# Reshaping a minibinder against a bacterial anti-sigma factor antagonist

The target is a bacterial anti-sigma factor antagonist.

Target sequence: MANLKLSFAVEGQRLIVRPEGLINVLVRDDFYDQVIQQISTSGINNLVIDLSKVSGLDSSALGAIFSLYKHLLQDEGSLCLLQPSASVADLIRITHLEKVIPVKENLAELPELESSL

Starting binder sequence: DEDDEDDEELKALARFLIAVFDFYIEQYAEEIGEENKELIEELIKIGKKIEKAMKNDPKKLKKYVKEFIKLADKFFDSL

The two are predicted to dock like this:
Amino acid sequence: MANLKLSFAVEGQRLIVRPEGLINVLVRDDFYDQVIQQISTSGINNLVIDLSKVSGLDSSALGAIFSLYKHLLQDEGSLCLLQPSASVADLIRITHLEKVIPVKENLAELPELESSL
Amino acid sequence: DEDDEDDEELKALARFLIAVFDFYIEQYAEEIGEENKELIEELIKIGKKIEKAMKNDPKKLKKYVKEFIKLADKFFDSL
């Protein structure tokens, strides 16, 4: 049985998801579904994925992250990635995903979210 | 086992590469200068070759993905 370890936190107007270990084709659908469920139940559409404890991530899992981004964009939300490992960062660079989804080293680097008004 | 997983990862990489590129040019069409038009056309052509290779010729897929990566690097480095 494939095991996915995910934790969630709310920090201000951001939903933080902290996966641990390997995210690959075997668990990618479960990852996507759990994150979508948290977005729906929290009502927060500014997502941060903390990759600092992700040991590996394949192209199909990045595809799922990109699908999350497109989902959030439909609702004028946002997605940011934090602290990819060297191998994950290489895949992000090869695919140029950083031209579309911000990649940061910490939460302090994220722009302030502007409320309506 | 490992060969099948490598083939599926290569296909997943190929689909993702094309998806990111297609999204970027659609989203930022007005910001891309005329000087990049030919490079975009080359990337679209090699993207079509990748799509055909995934169905018909997996031995060529790796070659075309490498070509796409090289051209995409040139494109994104020029921005």
């Amino acid at each position: 049985m494939a095991n996915l370890k995910l934790s969630f936190a709310v920090e201000g107007q951001r939903l933080i998801v902290r996966p641990e270990g390997l995210i690959n084709v075997l668990v990618r659908d479960d990852f996507y579904d759990q994150v979508i469920q948290q977005i729906s139940t929290s009502g927060i559409n500014n997502l941060v994925i903390d990759l600092s404890k992700v040991s590996g991530l394949d192209s199909s899992a990045l595809g799922a992250i990109f699908s999350l981004y497109k989902h959030l964009l439909q609702d004028e939300g946002s997605l940011c990635l934090l602290q990819p490992s060297a191998s994950v960062a290489d895949l992000i660079r090869i695919t140029h995903l950083e031209k579309v989804i911000p990649v940061k080293e910490n939460l302090a680097e994220l722009p302030e979210l502007e409320s309506s008004l | 086992d490992e060969d099948d997983e490598d083939d599926e990862e290569l296909k997943a990489l190929a689909r993702f590469l094309i998806a990111v590129f297609d999204f970027y040019i659609e989203q930022y069409a007005e910001e891309i200068g005329e000087e990049n038009k030919e490079l975009i056309e080359e990337l679209i052509k090699i993207g079509k070759k990748i799509e055909k290779a995934m169905k018909n010729d997996p031995k060529k897929l790796k070659k075309y993905v490498k070509e796409f990566i090289k051209l995409a690097d040139k494109f994104f480095d020029s921005l």

Every structure and binding effect described here is computed rather than measured.

## 1. F23V+D73H+F76L

The F23V+D73H+F76L mutant should bind far less avidly than the starting design, which remains the baseline. Binder F23 normally rests against target F66, Y69, L73 and V100. Binder D73 hydrogen-bonds to target H96, and binder F76 lies against target H96 and K99. The mutant cannot be placed reliably on the target, so lost aromatic packing is only a plausible cause.

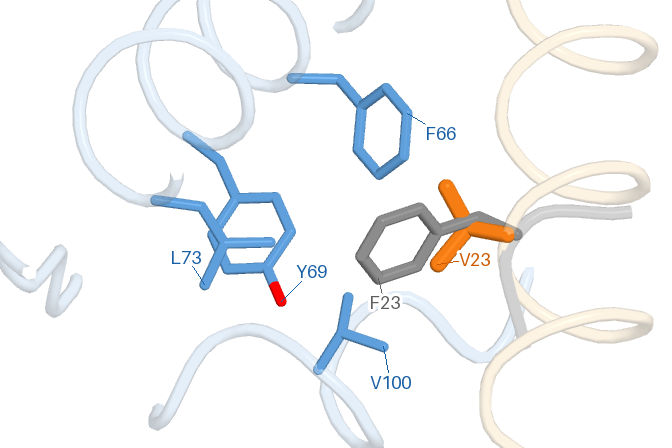
F23V beside target F66, Y69, L73 and V100, with the old side chain gray, the new one orange and target residues blue. Each close-up shows one of several predicted models, with close polar atoms joined by dashes; a bond that most other predictions lack is treated as absent in the text.

## 2. E9Q+L13E+L17F

E9Q+L13E+L17F in the binder is expected to lower affinity sharply. Binder E9 hydrogen-bonds to the side chain and backbone of target S59, whereas Q9 makes no lasting contact. Binder E13 meets S59 but puts a charge where leucine grazed target L91 and T95. Either change could outweigh the wider reach of binder F17, which touches target I94 as well as T95.

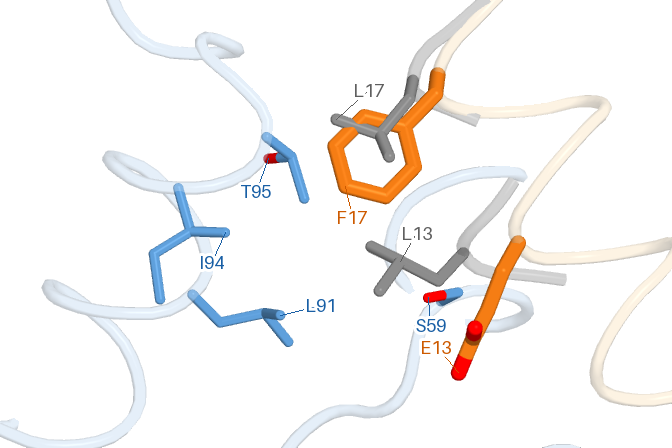
L17F and L13E with target S59, L91, I94 and T95.

## 3. A12S+I69W

Modelled with the target, the A12S+I69W mutant appears to be a much weaker binder. Binder S12 trades alanine's packing against target S59 and S60 for a hydrogen bond to S59. Binder W69 keeps contact with target I94 and bonds to its backbone. New hydrogen bonds may not repay the cost of stripping water from polar groups, though neither mutation is tested alone.

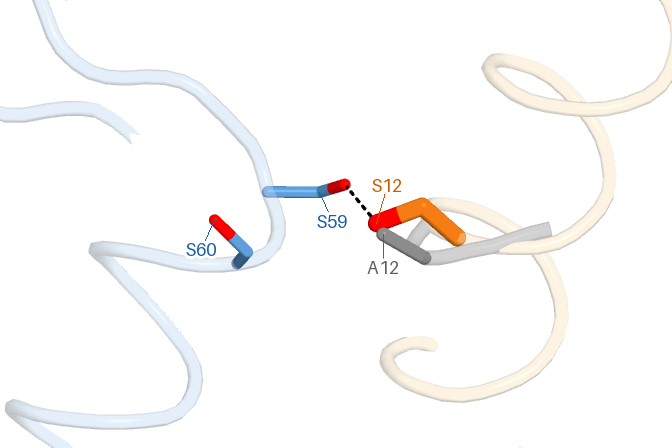
A12S with target S59 and S60.

## 4. E9Q+F16Y

When E9Q+F16Y is introduced, the predicted complex is far weaker. Binder Q9 again loses the hydrogen bonds to target S59. Binder Y16 stays among target L62, G63, F66, T95 and L97 and bonds to T95, but its hydroxyl may suit this largely nonpolar patch poorly. Binder V20 also shifts from target L97 to F66, and binder Y24 leaves target K99.

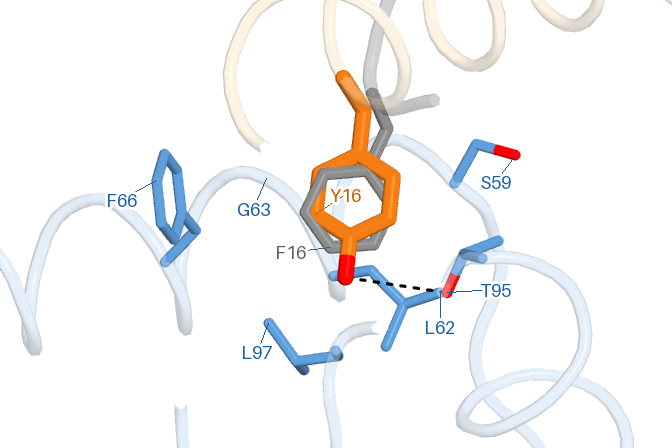
F16Y with target S59, L62, G63, F66, T95 and L97.

## 5. E9M+L17F+F23N

The prediction for E9M+L17F+F23N is a large loss of affinity. No dependable bound arrangement emerges, so the new contacts are unknown. Chemically, methionine cannot reproduce the hydrogen bonds from binder E9 to target S59, and small, polar asparagine seems a poor substitute for the ring lying against target F66 and Y69.

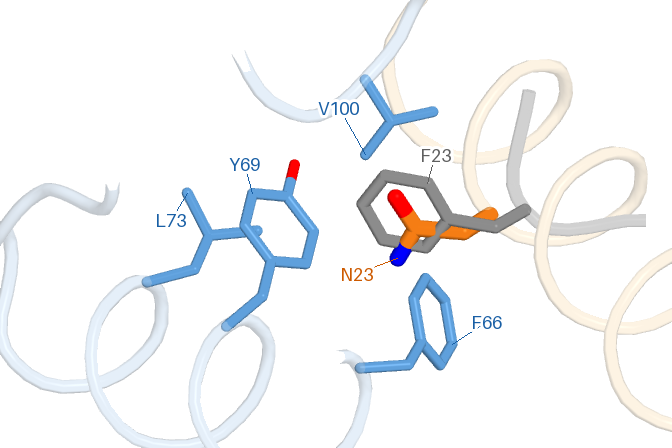
F23N with target F66, Y69, L73 and V100.

## 6. D1S+L13F+A19D

The D1S+L13F+A19D mutant should bind more avidly than the baseline, and it becomes the new one. Where binder L13 only brushed the surface, F13 settles against target L91, I94 and T95. Binder D19 and V20 now press on target F66, while binder position 1 stays out of contact. Fuller packing may help, but no single mutation can take the credit.

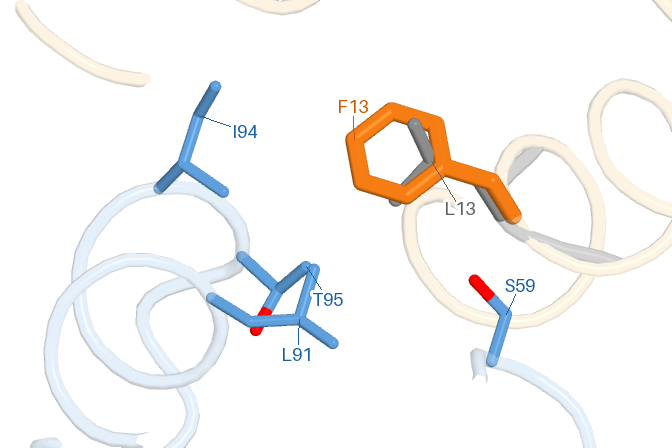
L13F with target S59, L91, I94 and T95.

## 7. A12W+F16L

A12W+F16L is expected to raise affinity, and both mutations join the baseline. Binder A12 by now scarcely reaches target S59 and S60; the broad ring of W12 covers both and extends to target R28. Binder L16 keeps target L62, F66 and T95 but gives up G63 and L97. The larger residue may add buried surface while the smaller one eases the fit, although their effects are not separated.

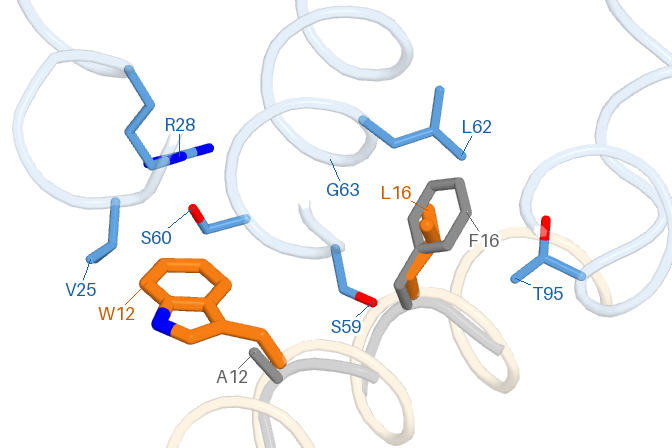
F16L and A12W with target V25, R28, S59, S60, L62, G63 and T95.

## 8. F13L+F68Y

In the modelled complex, F13L+F68Y seems to bind about as well as the baseline, which is kept. Restoring binder L13 loosens contact with target L91, I94 and T95. Meanwhile, binder L16 and L17 regain target G63 and T95, respectively, which may compensate. Binder position 68 has no stable target contact with either ring.

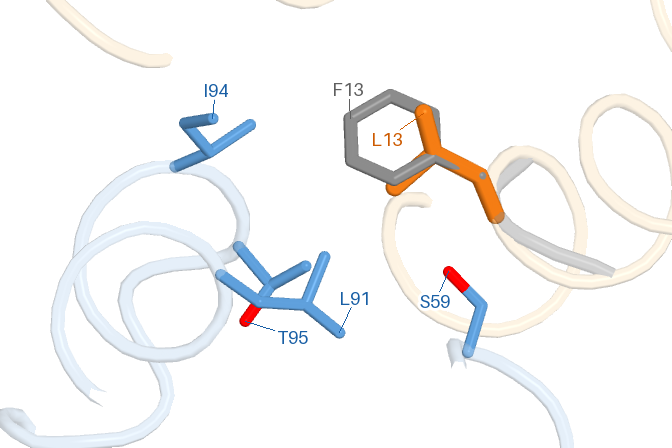
F13L with target S59, L91, I94 and T95.

## 9. I32L+P58T

With I32L+P58T introduced, the computed complex is about as tight as before, and the baseline stands. Binder position 32 lies in a loop and position 58 in the third helix. Neither engages the target before or after mutation, which probably explains the indifference.

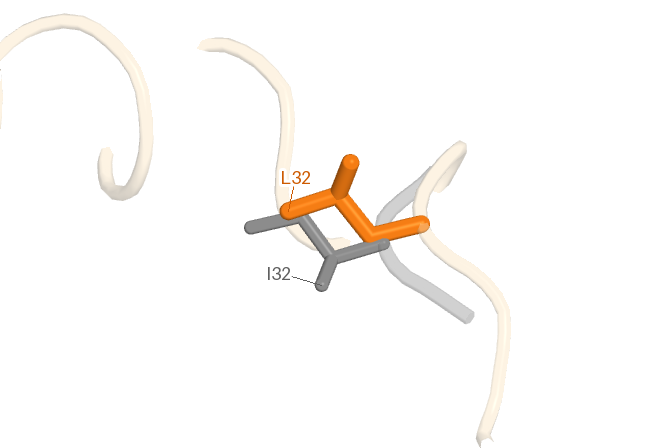
I32L, with no target residue near enough to be drawn.

## 10. K55I+F76Y

K55I+F76Y is predicted to be roughly affinity-neutral and is not adopted. Binder Y76 lies against target H96 and K99 just as phenylalanine does, suggesting that this site accepts a hydroxyl on the ring. Binder position 55, in the second helix, has no lasting target contact.

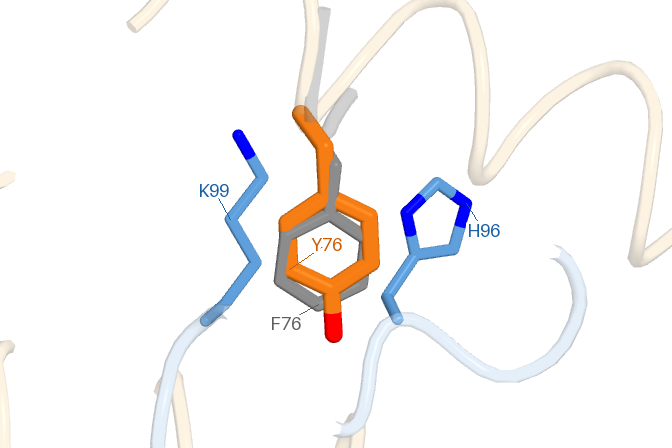
F76Y with target H96 and K99.

## 11. V20I+D57E

The V20I+D57E mutant should bind much as the baseline does, so neither mutation is kept. Binder I20 retains target F66 and L97 and also reaches T95, while binder loop position 57 remains unengaged. There appears to be room for an extra carbon at position 20, with little reward for filling it.

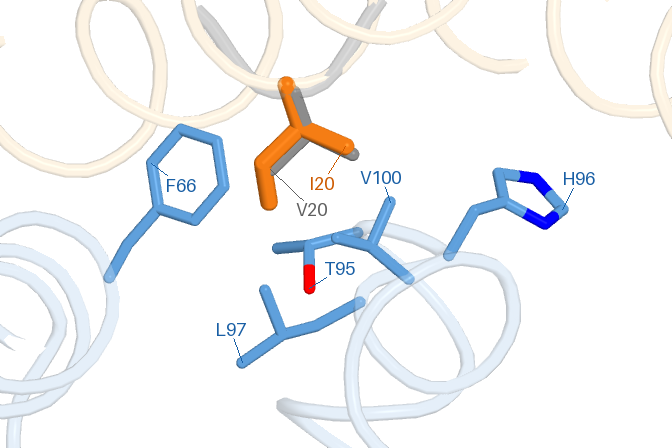
V20I with target F66, T95, H96, L97 and V100.

## 12. Y24T+F76L

Y24T+F76L is expected to lower affinity and is set aside. Binder Y24 leans on target K99, whereas the short T24 only skims target V100. Binder L76 still touches target H96 and K99. Flat rings pack well against histidine and the hydrocarbon stretch of lysine, so removing either ring could account for the loss.

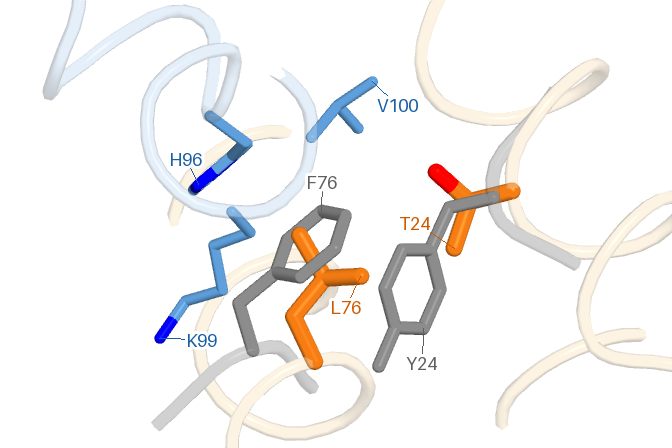
F76L and Y24T with target H96, K99 and V100.

## 13. V20I+I25L+F76Y

Modelled on the target, V20I+I25L+F76Y looks little different as a binder, leaving the baseline in place. Binder I20 again adds target T95, binder Y76 preserves contact with target H96 and K99, and binder L25 finds no steady partner. These conservative swaps appear to be tolerated together.

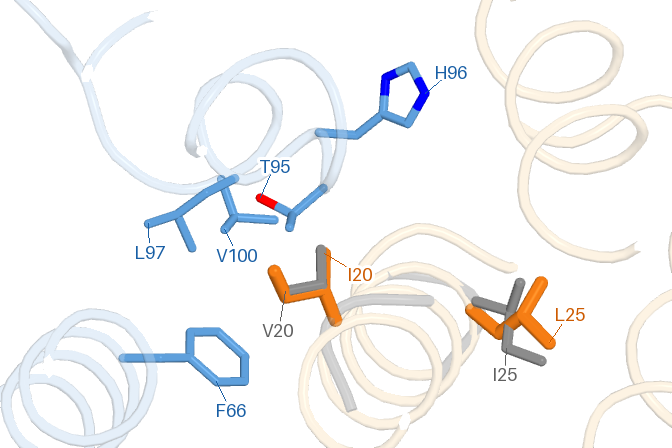
V20I and I25L with target F66, T95, H96, L97 and V100.

## 14. A72V+F76L

When A72V+F76L is introduced, the predicted complex is weaker, so the baseline holds. Binder V72 gains packing against target H96, and binder L76 keeps target H96 and K99. However, binder Y24 and I69 lose target K99 and I94, respectively, perhaps because valine nudges the helices. Each mutant carrying F76L has fared worse, which casts suspicion on leucine without isolating it.

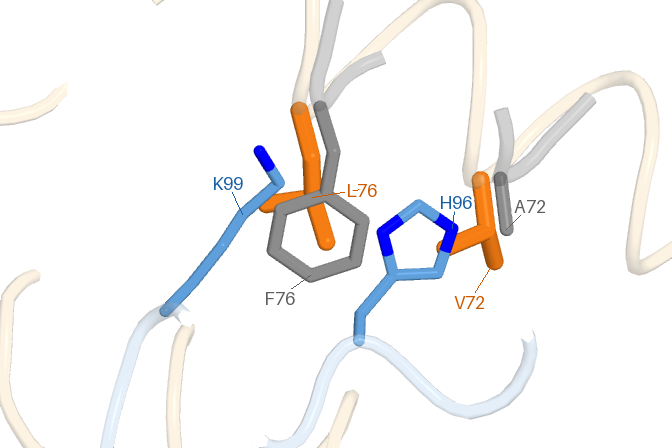
F76L and A72V with target H96 and K99.

## 15. F13L+F76Y

The computed effect of F13L+F76Y is about neutral, and the baseline is unchanged. Binder L13 again makes only glancing contact, while binder L16 and L17 pick up target G63 and T95. Binder Y76 stays on target H96 and K99. In this background, phenylalanine at position 13 seems dispensable.

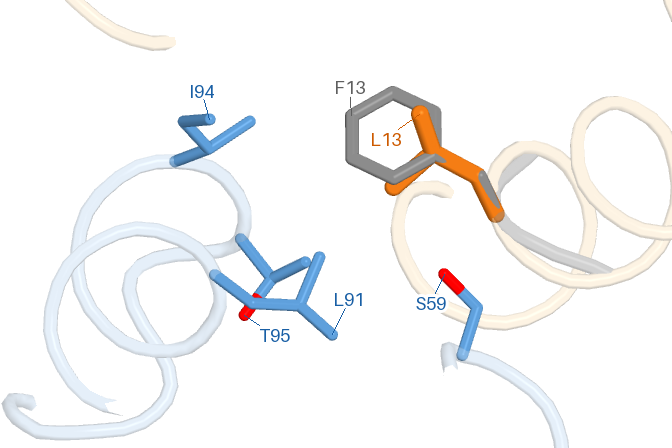
F13L with target S59, L91, I94 and T95.

## 16. F23Y+F76H+D77E

F23Y+F76H+D77E is expected to leave affinity essentially intact and is not carried forward. Binder Y23 keeps target F66, Y69, K70 and V100 but loses L73, and binder H76 still meets target H96 and K99. Binder E77 drops the salt bridge that D77 makes with target R93. Retaining the rings seems to matter more than retaining that charge pair.

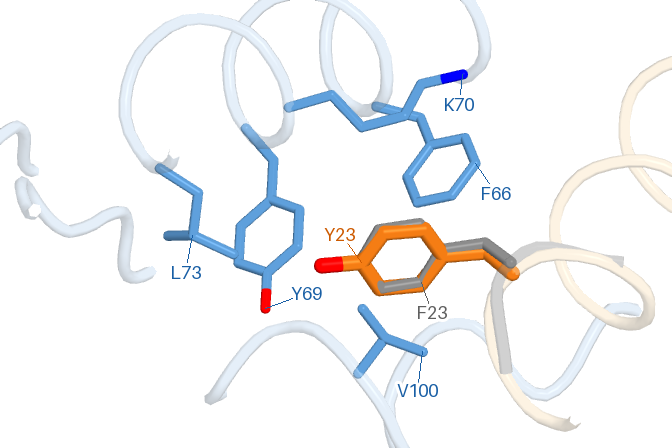
F23Y with target F66, Y69, K70, L73 and V100.

## What the target wants from a binder

The best design is mutant 7, carrying D1S+A12W+L13F+F16L+A19D, and it is predicted to bind far better than the starting design.

Final binder sequence: SEDDEDDEELKWFARLLIDVFDFYIEQYAEEIGEENKELIEELIKIGKKIEKAMKNDPKKLKKYVKEFIKLADKFFDSL

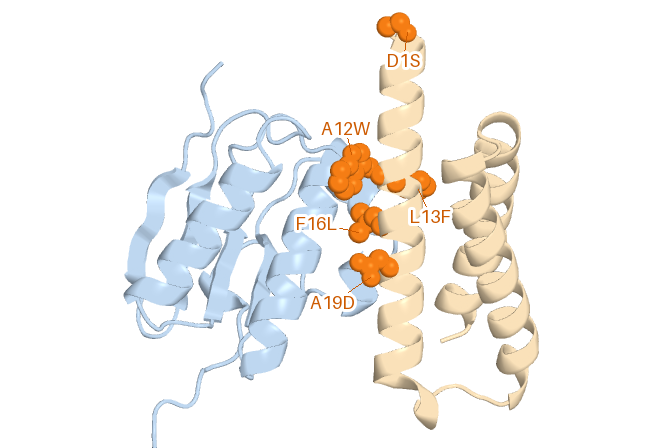
The whole final complex, with the target pale blue, the binder pale orange and side chains that differ from the start as orange spheres.

The predictions favor a largely hydrophobic face on the binder's first helix: tryptophan at 12 over target R28, S59 and S60; phenylalanine or leucine at 13; leucine at 16 and valine or isoleucine at 20 against target F66; and phenylalanine or tyrosine at 23 against target F66, Y69 and V100. Polar contacts flank this face. Binder E9 hydrogen-bonds to target S59 despite the like charge of nearby target D58, and binder D19 forms a salt bridge with target K70.

Around target H96 and K99, the predictions favor rings: tyrosine at binder position 24 and phenylalanine, tyrosine or histidine at 76. The binder's third helix also supplies I69 against target I94, and its D73 pairs with target R93 and H96.

The predictions disfavor replacing binder E9, removing the rings at 23, 24 or 76, and adding polarity through A12S, L13E or F16Y. L17F, I69W, A72V and D73H likewise appear only in mutants predicted to be weaker. All of these warnings come from combined mutations, so each is an inference.